# Shaping a minibinder against a Pseudonocardia cupin

The target is a cupin domain-containing protein from Pseudonocardia sp., possibly one domain of it. Its site consists of strands and neighbouring loops, which a 63-residue minibinder meets with a helix and two strands.

Target sequence: MTETAWGRRIVRAAARTAAAPLTGSESAQQVHTVVFPPGKRDRARRCEHHESAIYVLQGECELWSGDRLGQHDLVSAGDVVLLAPGVPRLLANRSVTAPLSIAVAVHSSERDCVVLMPELDQLVL

Starting binder: MDEEDDKEAIKFVEFLLQVIQSLKDGKEGKDPKYKKVKLNTYVLTDDGEYELDKSIVVYVKKR

In silico complex, binder last:
Amino acid sequence: MTETAWGRRIVRAAARTAAAPLTGSESAQQVHTVVFPPGKRDRARRCEHHESAIYVLQGECELWSGDRLGQHDLVSAGDVVLLAPGVPRLLANRSVTAPLSIAVAVHSSERDCVVLMPELDQLVL
Amino acid sequence: MDEEDDKEAIKFVEFLLQVIQSLKDGKEGKDPKYKKVKLNTYVLTDDGEYELDKSIVVYVKKR
Repeated sequence: MTETAWGRRIVRAAARTAAAPLTGSESAQQVHTVVFPPGKRDRARRCEHHESAIYVLQGECELWSGDRLGQHDLVSAGDVVLLAPGVPRLLANRSVTAPLSIAVAVHSSERDCVVLMPELDQLVL
Repeated sequence: MDEEDDKEAIKFVEFLLQVIQSLKDGKEGKDPKYKKVKLNTYVLTDDGEYELDKSIVVYVKKR
């Protein structure tokens, strides 16, 4: 990896009005969903070799990302988050009443590149 | 900034949005131009693990 120019990118639902041609899934890719019950947060992690794309299906996602999780974003239903390879991230549902549901697109060989980063967990209260 | 990064990101997003659209449509695979894609749904546990909740089938256009 030479450089990651963008690190993380959020594409808001309103900005996605243009129809894109369906080129299909030529690379080996998977999608799964994760439900965060009210008040739950994930562990800090990174994917060393591949991009990650996250779509918020329902709820509001708190996103901390970047070195020492210094960037904080609120991601709403319909938005897409793109994370460059190696970018640390921690996702959380801070709603005390509503679930957060996300859909995650990953490369199918992805499981070998995910690295938990427990040293970063304490940086987010 | 890089056009190569944008092209890869666009493809990744297009795939994700195609799967999301299939979830919203709820269609059966009646059209032979579509293929089945198994999608796992997980719930985040207190231990920070993803516990499989259910597997569903979505239909996306073949390539």

All structures and binding outcomes here are predictions, with no affinity measurement behind them. Each round applies several replacements to the working design, the best binder so far. Replacements are always in the binder, and the contact partners named are always the target's.

## The helix and the strand beside it

What follows from p.Leu17Val, p.Gln18Arg and p.Leu44Gln? On the helix, Leu17 rests against target Arg16 and Tyr55, and Gln18 grazes Leu22. On the first strand, Leu44 pairs its backbone with target Val35 and lies against Phe36 and Lys40 through Asp42. The variant is predicted to bind far worse, leaving the start as the working design. No reliable pose emerges, though a polar amide plausibly suits the Phe36 surface less than leucine does.

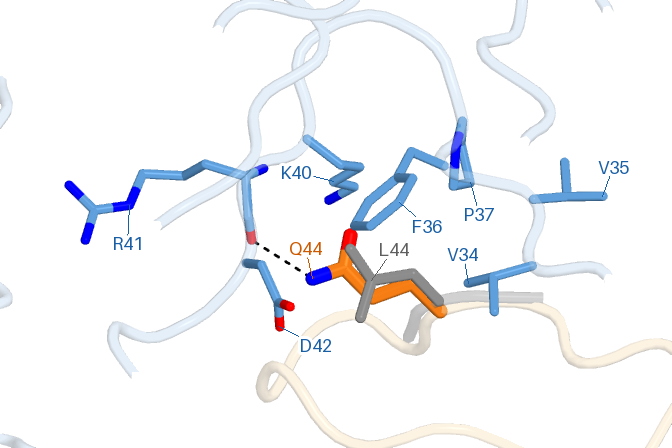
The p.Leu44Gln replacement near target Val35, Phe36 and Arg41, with the old side chain gray, the new one orange and target residues blue. Here and below, any dashes link polar atoms that lie close in one sampled model; the text counts only contacts that most of the models share.

How do p.Glu8Asp, p.Phe12Leu, p.Tyr42Pro and p.Leu44Gln fare? Glu8 brushes target Glu51, Phe12 nestles among Gln29, Glu51 to Ala53 and Ala105 to His107, and Tyr42 pairs with the backbone of Thr33 and Val35. The set is predicted to be severely damaging, again without a dependable pose. Proline lacks the amide hydrogen used in strand pairing, making it a suspect alongside the repeated glutamine.

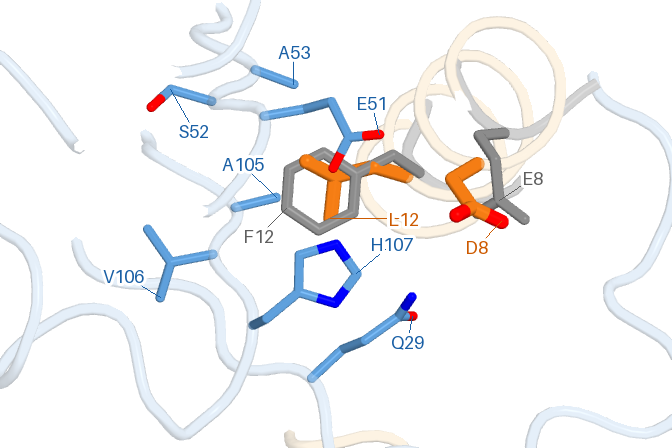
The p.Phe12Leu and p.Glu8Asp replacements, with target Gln29, Glu51, Ala53 and His107.

What about p.Glu8Leu, p.Ile20Lys and p.Glu49Ser? Glu8 is peripheral, Ile20 touches target Tyr55 and Leu57, and Glu49, on the second strand, forms a salt bridge with Arg43. This design is inferior by the score. Leu8 gains target Leu82, but Lys20 and Ser49 find no lasting partners. Losing a hydrophobic contact and a charge pair probably outweighs the gain.

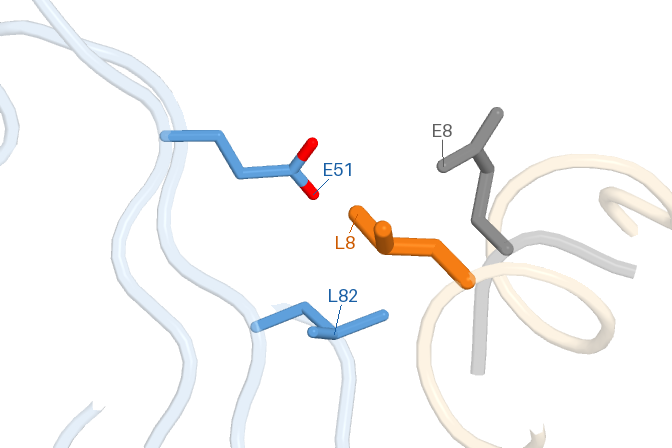
The p.Glu8Leu replacement beside target Glu51 and Leu82, with the old binder laid onto the new pose.

Where do p.Met1Val, p.Phe15Leu, p.Leu39Ser and p.Arg63Tyr lead? The terminal Met1 and Arg63 lie by target Arg9 and Thr23, respectively, while Phe15 covers Gln29 and Val31, and Leu39 covers Val31 and Thr33. A weaker binder is expected. Leu15 keeps its partners, but Ser39 swaps packing for a hydrogen bond to the Val31 backbone, and the termini touch little. Less nonpolar cover over target Val31 may be the cost.

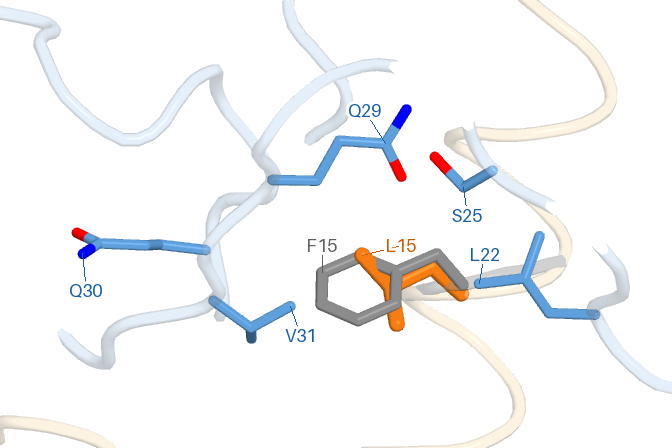
The p.Phe15Leu replacement, with target Gln29, Gln30 and Val31.

What happens with p.Asp6Gln, p.Lys24Leu and p.Leu39Ile? Asp6 forms a salt bridge with target Arg9, Lys24 hydrogen-bonds to Tyr55, and Leu39 sits on Val31 and Thr33. The replacements are predicted to be tolerated, without displacing the working design. Gln6 merely leans on Arg9, Leu24 loses contact, and Ile39 retains Val31. Both polar links therefore look dispensable.

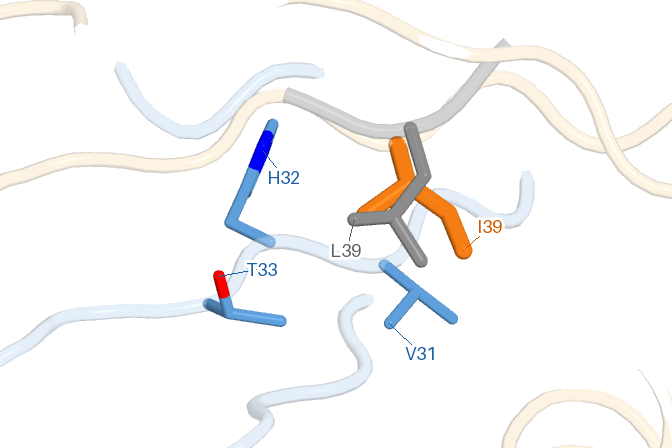
The p.Leu39Ile replacement, with target Val31, His32 and Thr33.

How does the binder respond to p.Asp5Asn, p.Leu44Glu, p.Asp46Pro and p.Arg63Gln? Asp5 has no regular partner, Leu44 lies on target Phe36, the loop residue Asp46 pairs with Lys40, and Arg63 touches Thr23. Predicted binding is much worse, and no trustworthy pose results. Glutamate would put a charge between target Phe36 and the acidic Asp42, while proline cannot keep the salt bridge. Either could matter.

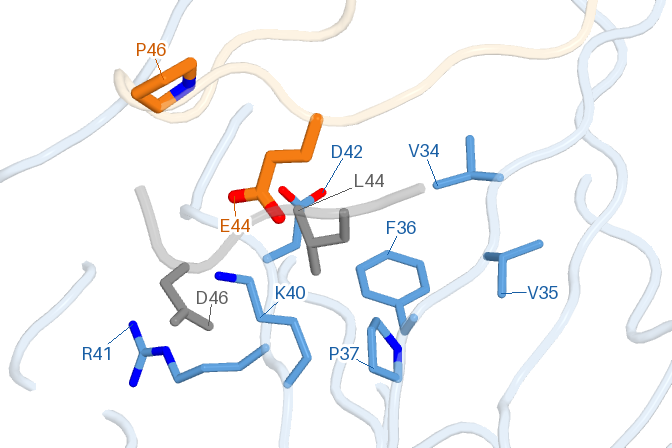
The p.Leu44Glu and p.Asp46Pro replacements, with target Phe36, Lys40 and Asp42.

## Around target Val31 and Thr33

What comes of p.Ala9Lys, p.Glu14Arg, p.Phe15Ile and p.Ile20Val, all on the helix? Ala9 touches target Leu82, Glu14 skims Ala20, Phe15 covers Gln29 and Val31, and Ile20 meets Tyr55 and Leu57. The score is essentially unchanged, so none is kept. Lys9 loses contact, Arg14 reaches Pro21 and Leu22, Ile15 shifts toward Glu26, and Val20 keeps its partners. Smaller branched side chains apparently suffice at binder positions 15 and 20, though the new loop contacts may compensate.

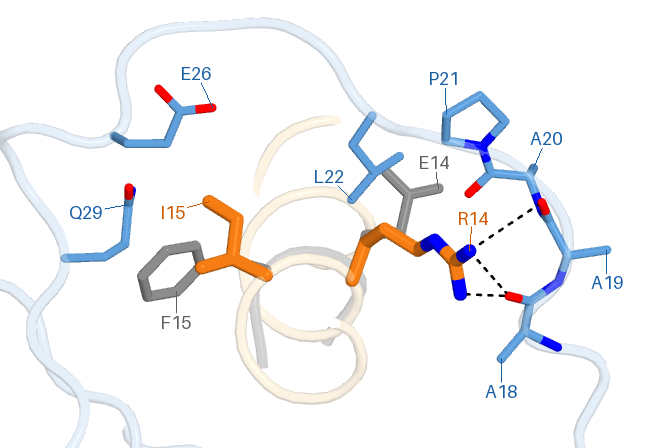
The p.Glu14Arg and p.Phe15Ile replacements, with target Pro21, Leu22, Glu26 and Gln29.

What do p.Asp6Glu, p.Val19Thr, p.Leu39Val and p.Asn40Lys do? Asp6 pairs with target Arg9, Val19 and Leu39 both touch Val31, and Asn40 bonds to Thr33 backbone to backbone. Similar binding is expected, and the start remains in place. Glu6 preserves the salt bridge, Thr19 and Val39 still reach Val31, and Lys40 extends the backbone pairing to it. Main-chain bonds can survive a new side chain, which probably explains the latitude at binder position 40.

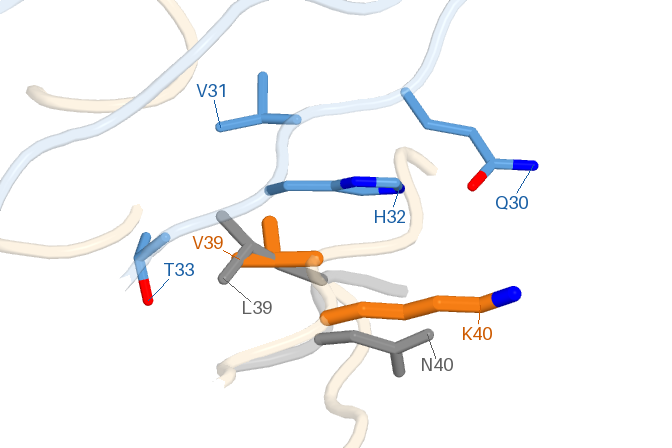
The p.Asn40Lys and p.Leu39Val replacements along target Gln30 to Thr33.

What is the effect of p.Phe12Leu, p.Thr41His and p.Gly48Glu? Phe12 occupies the patch around target Ala53 and Ala105, Thr41 hydrogen-bonds to Thr33, and Gly48 hardly reaches Asp42, Arg43 and Arg45. The combination is predicted to be advantageous and becomes the working design. Leu12 holds most of the patch, His41 both bonds to and rests on Thr33, and Glu48 lies against Arg43. The added contacts may help, although none is tested alone. Leu12 is evidently acceptable, which points to its companions in the second round.

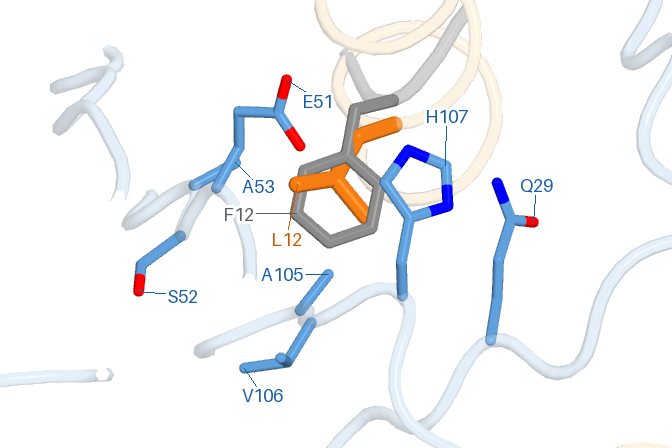
The p.Phe12Leu replacement, with target Glu51, Ala53, Ala105 and His107.

How do p.Lys24Leu, p.Leu39Val and p.Asn40Lys behave on this background? Lys24 now only grazes target Tyr55, Leu39 spans Val31 to Thr33, and Asn40 pairs with Thr33. They are predicted to be tolerated but are not carried forward. Leu24 has no partner, Val39 keeps Val31, and the backbone bond survives, again suggesting that these positions are permissive.

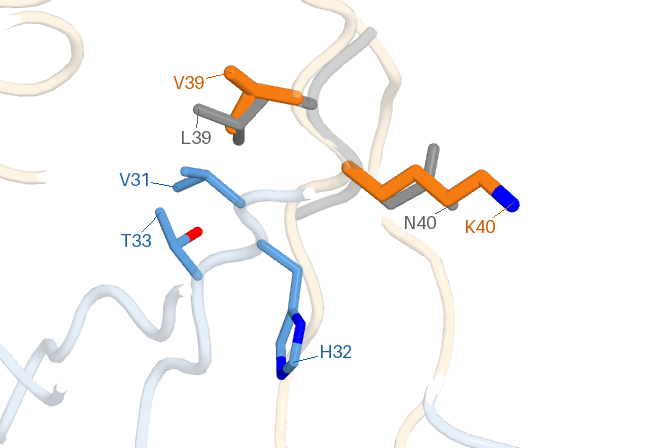
The p.Leu39Val and p.Asn40Lys replacements, with target Val31, His32 and Thr33.

## The paired strands and the helix face

What results from p.Phe15Asn, p.Ile20Met and p.Leu44Gln? Phe15 touches target Gln29, Val31 and Ala105, Ile20 meets Tyr55 and Leu57, and Leu44 lies on Phe36, Lys40 and Arg41. The variant is far inferior by the score. Asn15 hydrogen-bonds to Gln29 but leaves Val31, and Met20 adds Ala103. Gln44 stays by Phe36 and bonds to the Arg41 backbone, while binder Asp46 loses its salt bridge. The new hydrogen bonds seem poor payment for nonpolar packing.

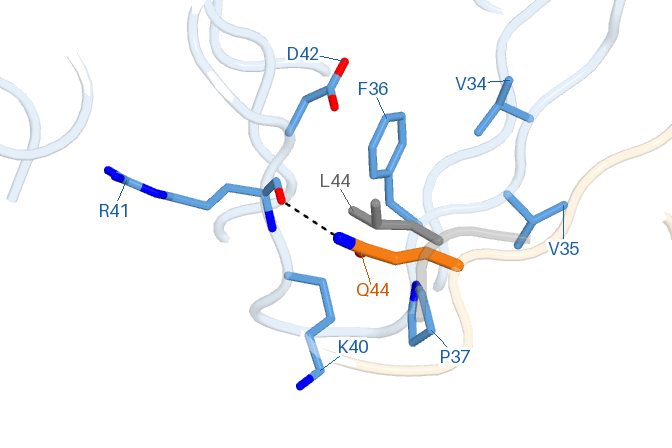
The p.Leu44Gln replacement, with target Phe36, Lys40 and Arg41.

What of p.Glu8Asn, p.Tyr42Met and p.Tyr50Gln? Glu8 makes a backbone hydrogen bond with target His107, Tyr42 lies over His32 and Val34, and Tyr50 touches Val34 and hydrogen-bonds to Asp42. Binding is predicted to be worse. Asn8 loses its bond, whereas Met42 and Gln50 keep their predecessors' partners. Flat rings may cover Val34 better than flexible chains, though the contacts alone do not show this.

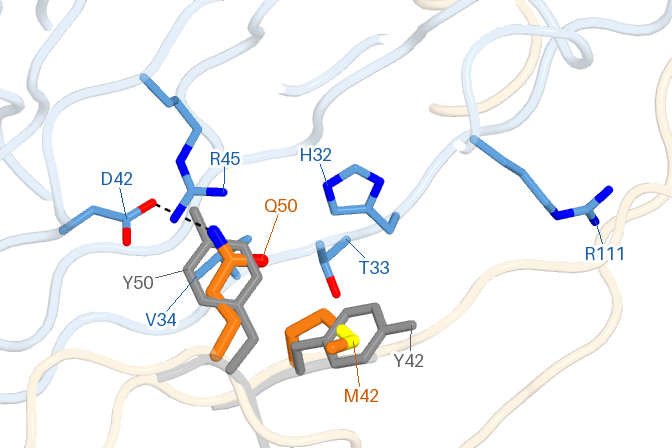
The p.Tyr42Met and p.Tyr50Gln replacements, with target His32, Val34 and Asp42.

Where do p.Met1Asn, p.Ala9Lys, p.Leu39Val and p.His41Gln take the design? Met1 brushes target Trp6, Ala9 touches Leu82, Leu39 spans Val31 to Thr33, and His41 bonds to Thr33. This is expected to be a stronger binder, and it takes over as the working design. Lys9 reaches the acidic Glu51, and binder Phe15, Leu16 and Val43 gain Gln30, Val31 and Pro37, respectively. Yet Asn1 is free, and Val39 and Gln41 make only faint contact, so the gain has no clear explanation.

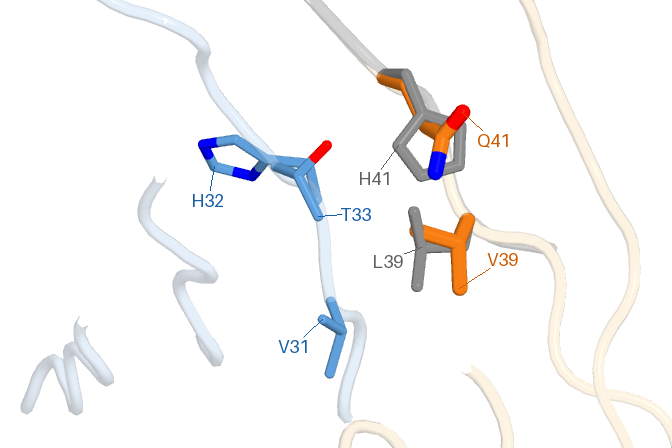
The p.Leu39Val and p.His41Gln replacements, with target Val31, His32 and Thr33.

How do p.Leu12Lys, p.Val39Ile, p.Tyr42Lys and p.Arg63Val turn out? Leu12 sits by target Ala53 and Ala105, Val39 skims Val31 to Thr33, Tyr42 covers His32 and Val34, and Arg63 touches Thr23. Together they are predicted to be highly damaging. Lys12 finds a salt bridge with Glu110, Lys42 bonds to His32 but leaves Val34, Ile39 touches Val31, and Val63 is free. Charges on largely nonpolar surfaces probably cost more than their bonds return.

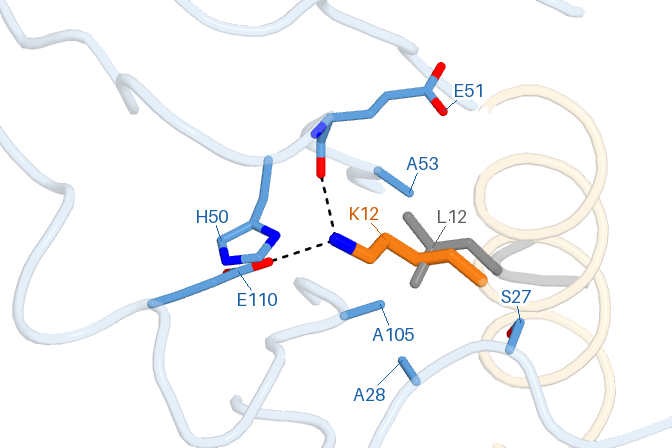
The p.Leu12Lys replacement, with target Glu51, Ala53, Ala105 and Glu110.

What happens with p.Gln18Ser, p.Val19Leu and p.Tyr42Leu? Gln18 rests on target Leu22, Val19 on Val31, and Tyr42 on His32 and Val34. A much weaker binder is expected. Leu19 and Leu42 keep those partners, but Ser18 leaves Leu22, and binder Leu16 loses Val31. Crowding near Val31 is possible, as is a need for the tyrosine ring, since every replacement of Tyr42 accompanies a decline.

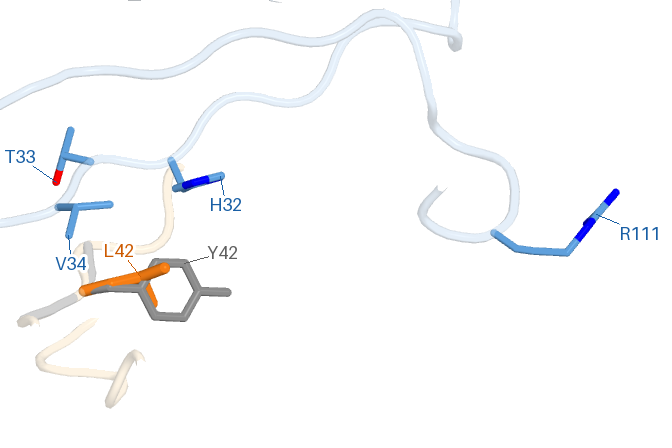
The p.Tyr42Leu replacement, with target His32, Thr33 and Val34.

## The second strand and its neighbours

What do p.Val13Glu, p.Glu49Gln and p.Tyr50Phe bring? Val13 touches target Val80 and Leu82, Glu49 pairs with Arg43, and Tyr50 covers Val34 and bonds to Asp42. Predicted binding stays about level, and the working design stands. Glu13 gains a salt bridge with Arg9, perhaps offsetting the one Gln49 loses. Phe50 still lies on Val34 and Asp42, suggesting that the ring matters more than the hydroxyl.

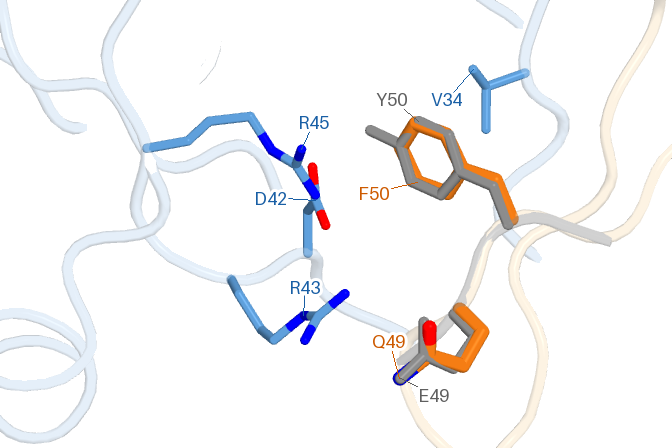
The p.Tyr50Phe and p.Glu49Gln replacements, with target Val34, Asp42 and Arg43.

What follows from p.Lys11Arg, p.Leu12Ala and p.Leu44Arg? Lys11 touches target Leu22, Leu12 fills the Ala53 and Ala105 patch, and Leu44 lies on Phe36. The result is greatly inferior by the score. Arg11 loses contact, and Ala12 leaves the patch for Ser25. Arg44 forms a salt bridge with Asp42 but approaches the like-charged Arg45, and binder Glu48 and Glu49 lose their bonds to Arg43. An empty patch and charge repulsion may both contribute.

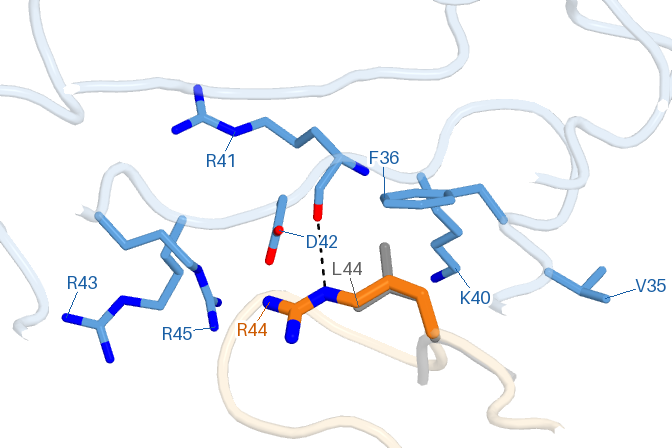
The p.Leu44Arg replacement, with target Phe36, Asp42, Arg43 and Arg45.

How do p.Asp5Arg, p.Gln41His and p.Ile56Thr fare? Asp5 on the helix and Ile56 on the second strand have no regular partners, and Gln41 just reaches target Thr33. The variant is predicted to bind better and becomes the working design. His41 restores the hydrogen bond and packing at Thr33, while binder Val39 settles on Val31 and Ile20 gains Ala103. Histidine is the likeliest contributor, although Arg5 and Thr56, still without contacts, could act indirectly.

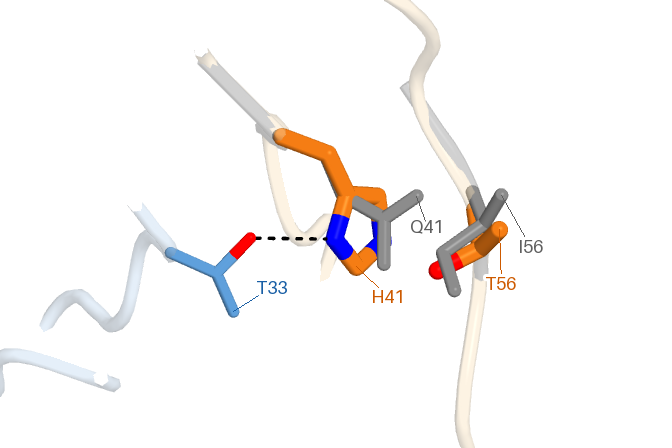
The p.Gln41His and p.Ile56Thr replacements, with target Thr33.

## What this target wants

That design is the best overall, far superior to the start by the score, with a confidently modelled interface. It differs from the start at Asn1, Arg5, Lys9, Leu12, Val39, His41, Glu48 and Thr56.

Final binder: NDEERDKEKIKLVEFLLQVIQSLKDGKEGKDPKYKKVKVNHYVLTDDEEYELDKSTVVYVKKR

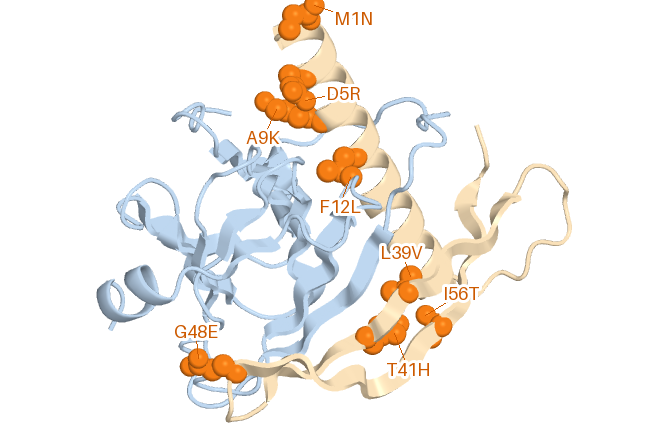
The final complex, with the target pale blue, the binder pale orange and side chains that differ from the start as orange spheres.

The predictions favor a nonpolar helix face: leucine or phenylalanine at binder position 12 against target Ala53 and Ala105, and hydrophobic residues at 15 and 20 by Gln29, Val31, Tyr55 and Leu57. Binder Leu16 lies centrally but is never varied.

They also favor a strand paired with target Thr33 and Val35, carrying a branched nonpolar residue at binder position 39, tyrosine at 42 and leucine at 44. Histidine suits 41, though it is not essential, and an aromatic ring suits 50. Acidic residues at 46, 48 and 49 complement target Lys40 and Arg43, while binder positions 6, 24 and 40 appear permissive.

The changes to avoid are proline in the pairing strand, lysine or alanine at 12, loss of the ring at 42, and polar or charged residues at 15, 20 or 44. Each is tested only alongside other replacements, but the recurring pattern is that new hydrogen bonds and salt bridges seldom make up for lost nonpolar packing in predicted binding.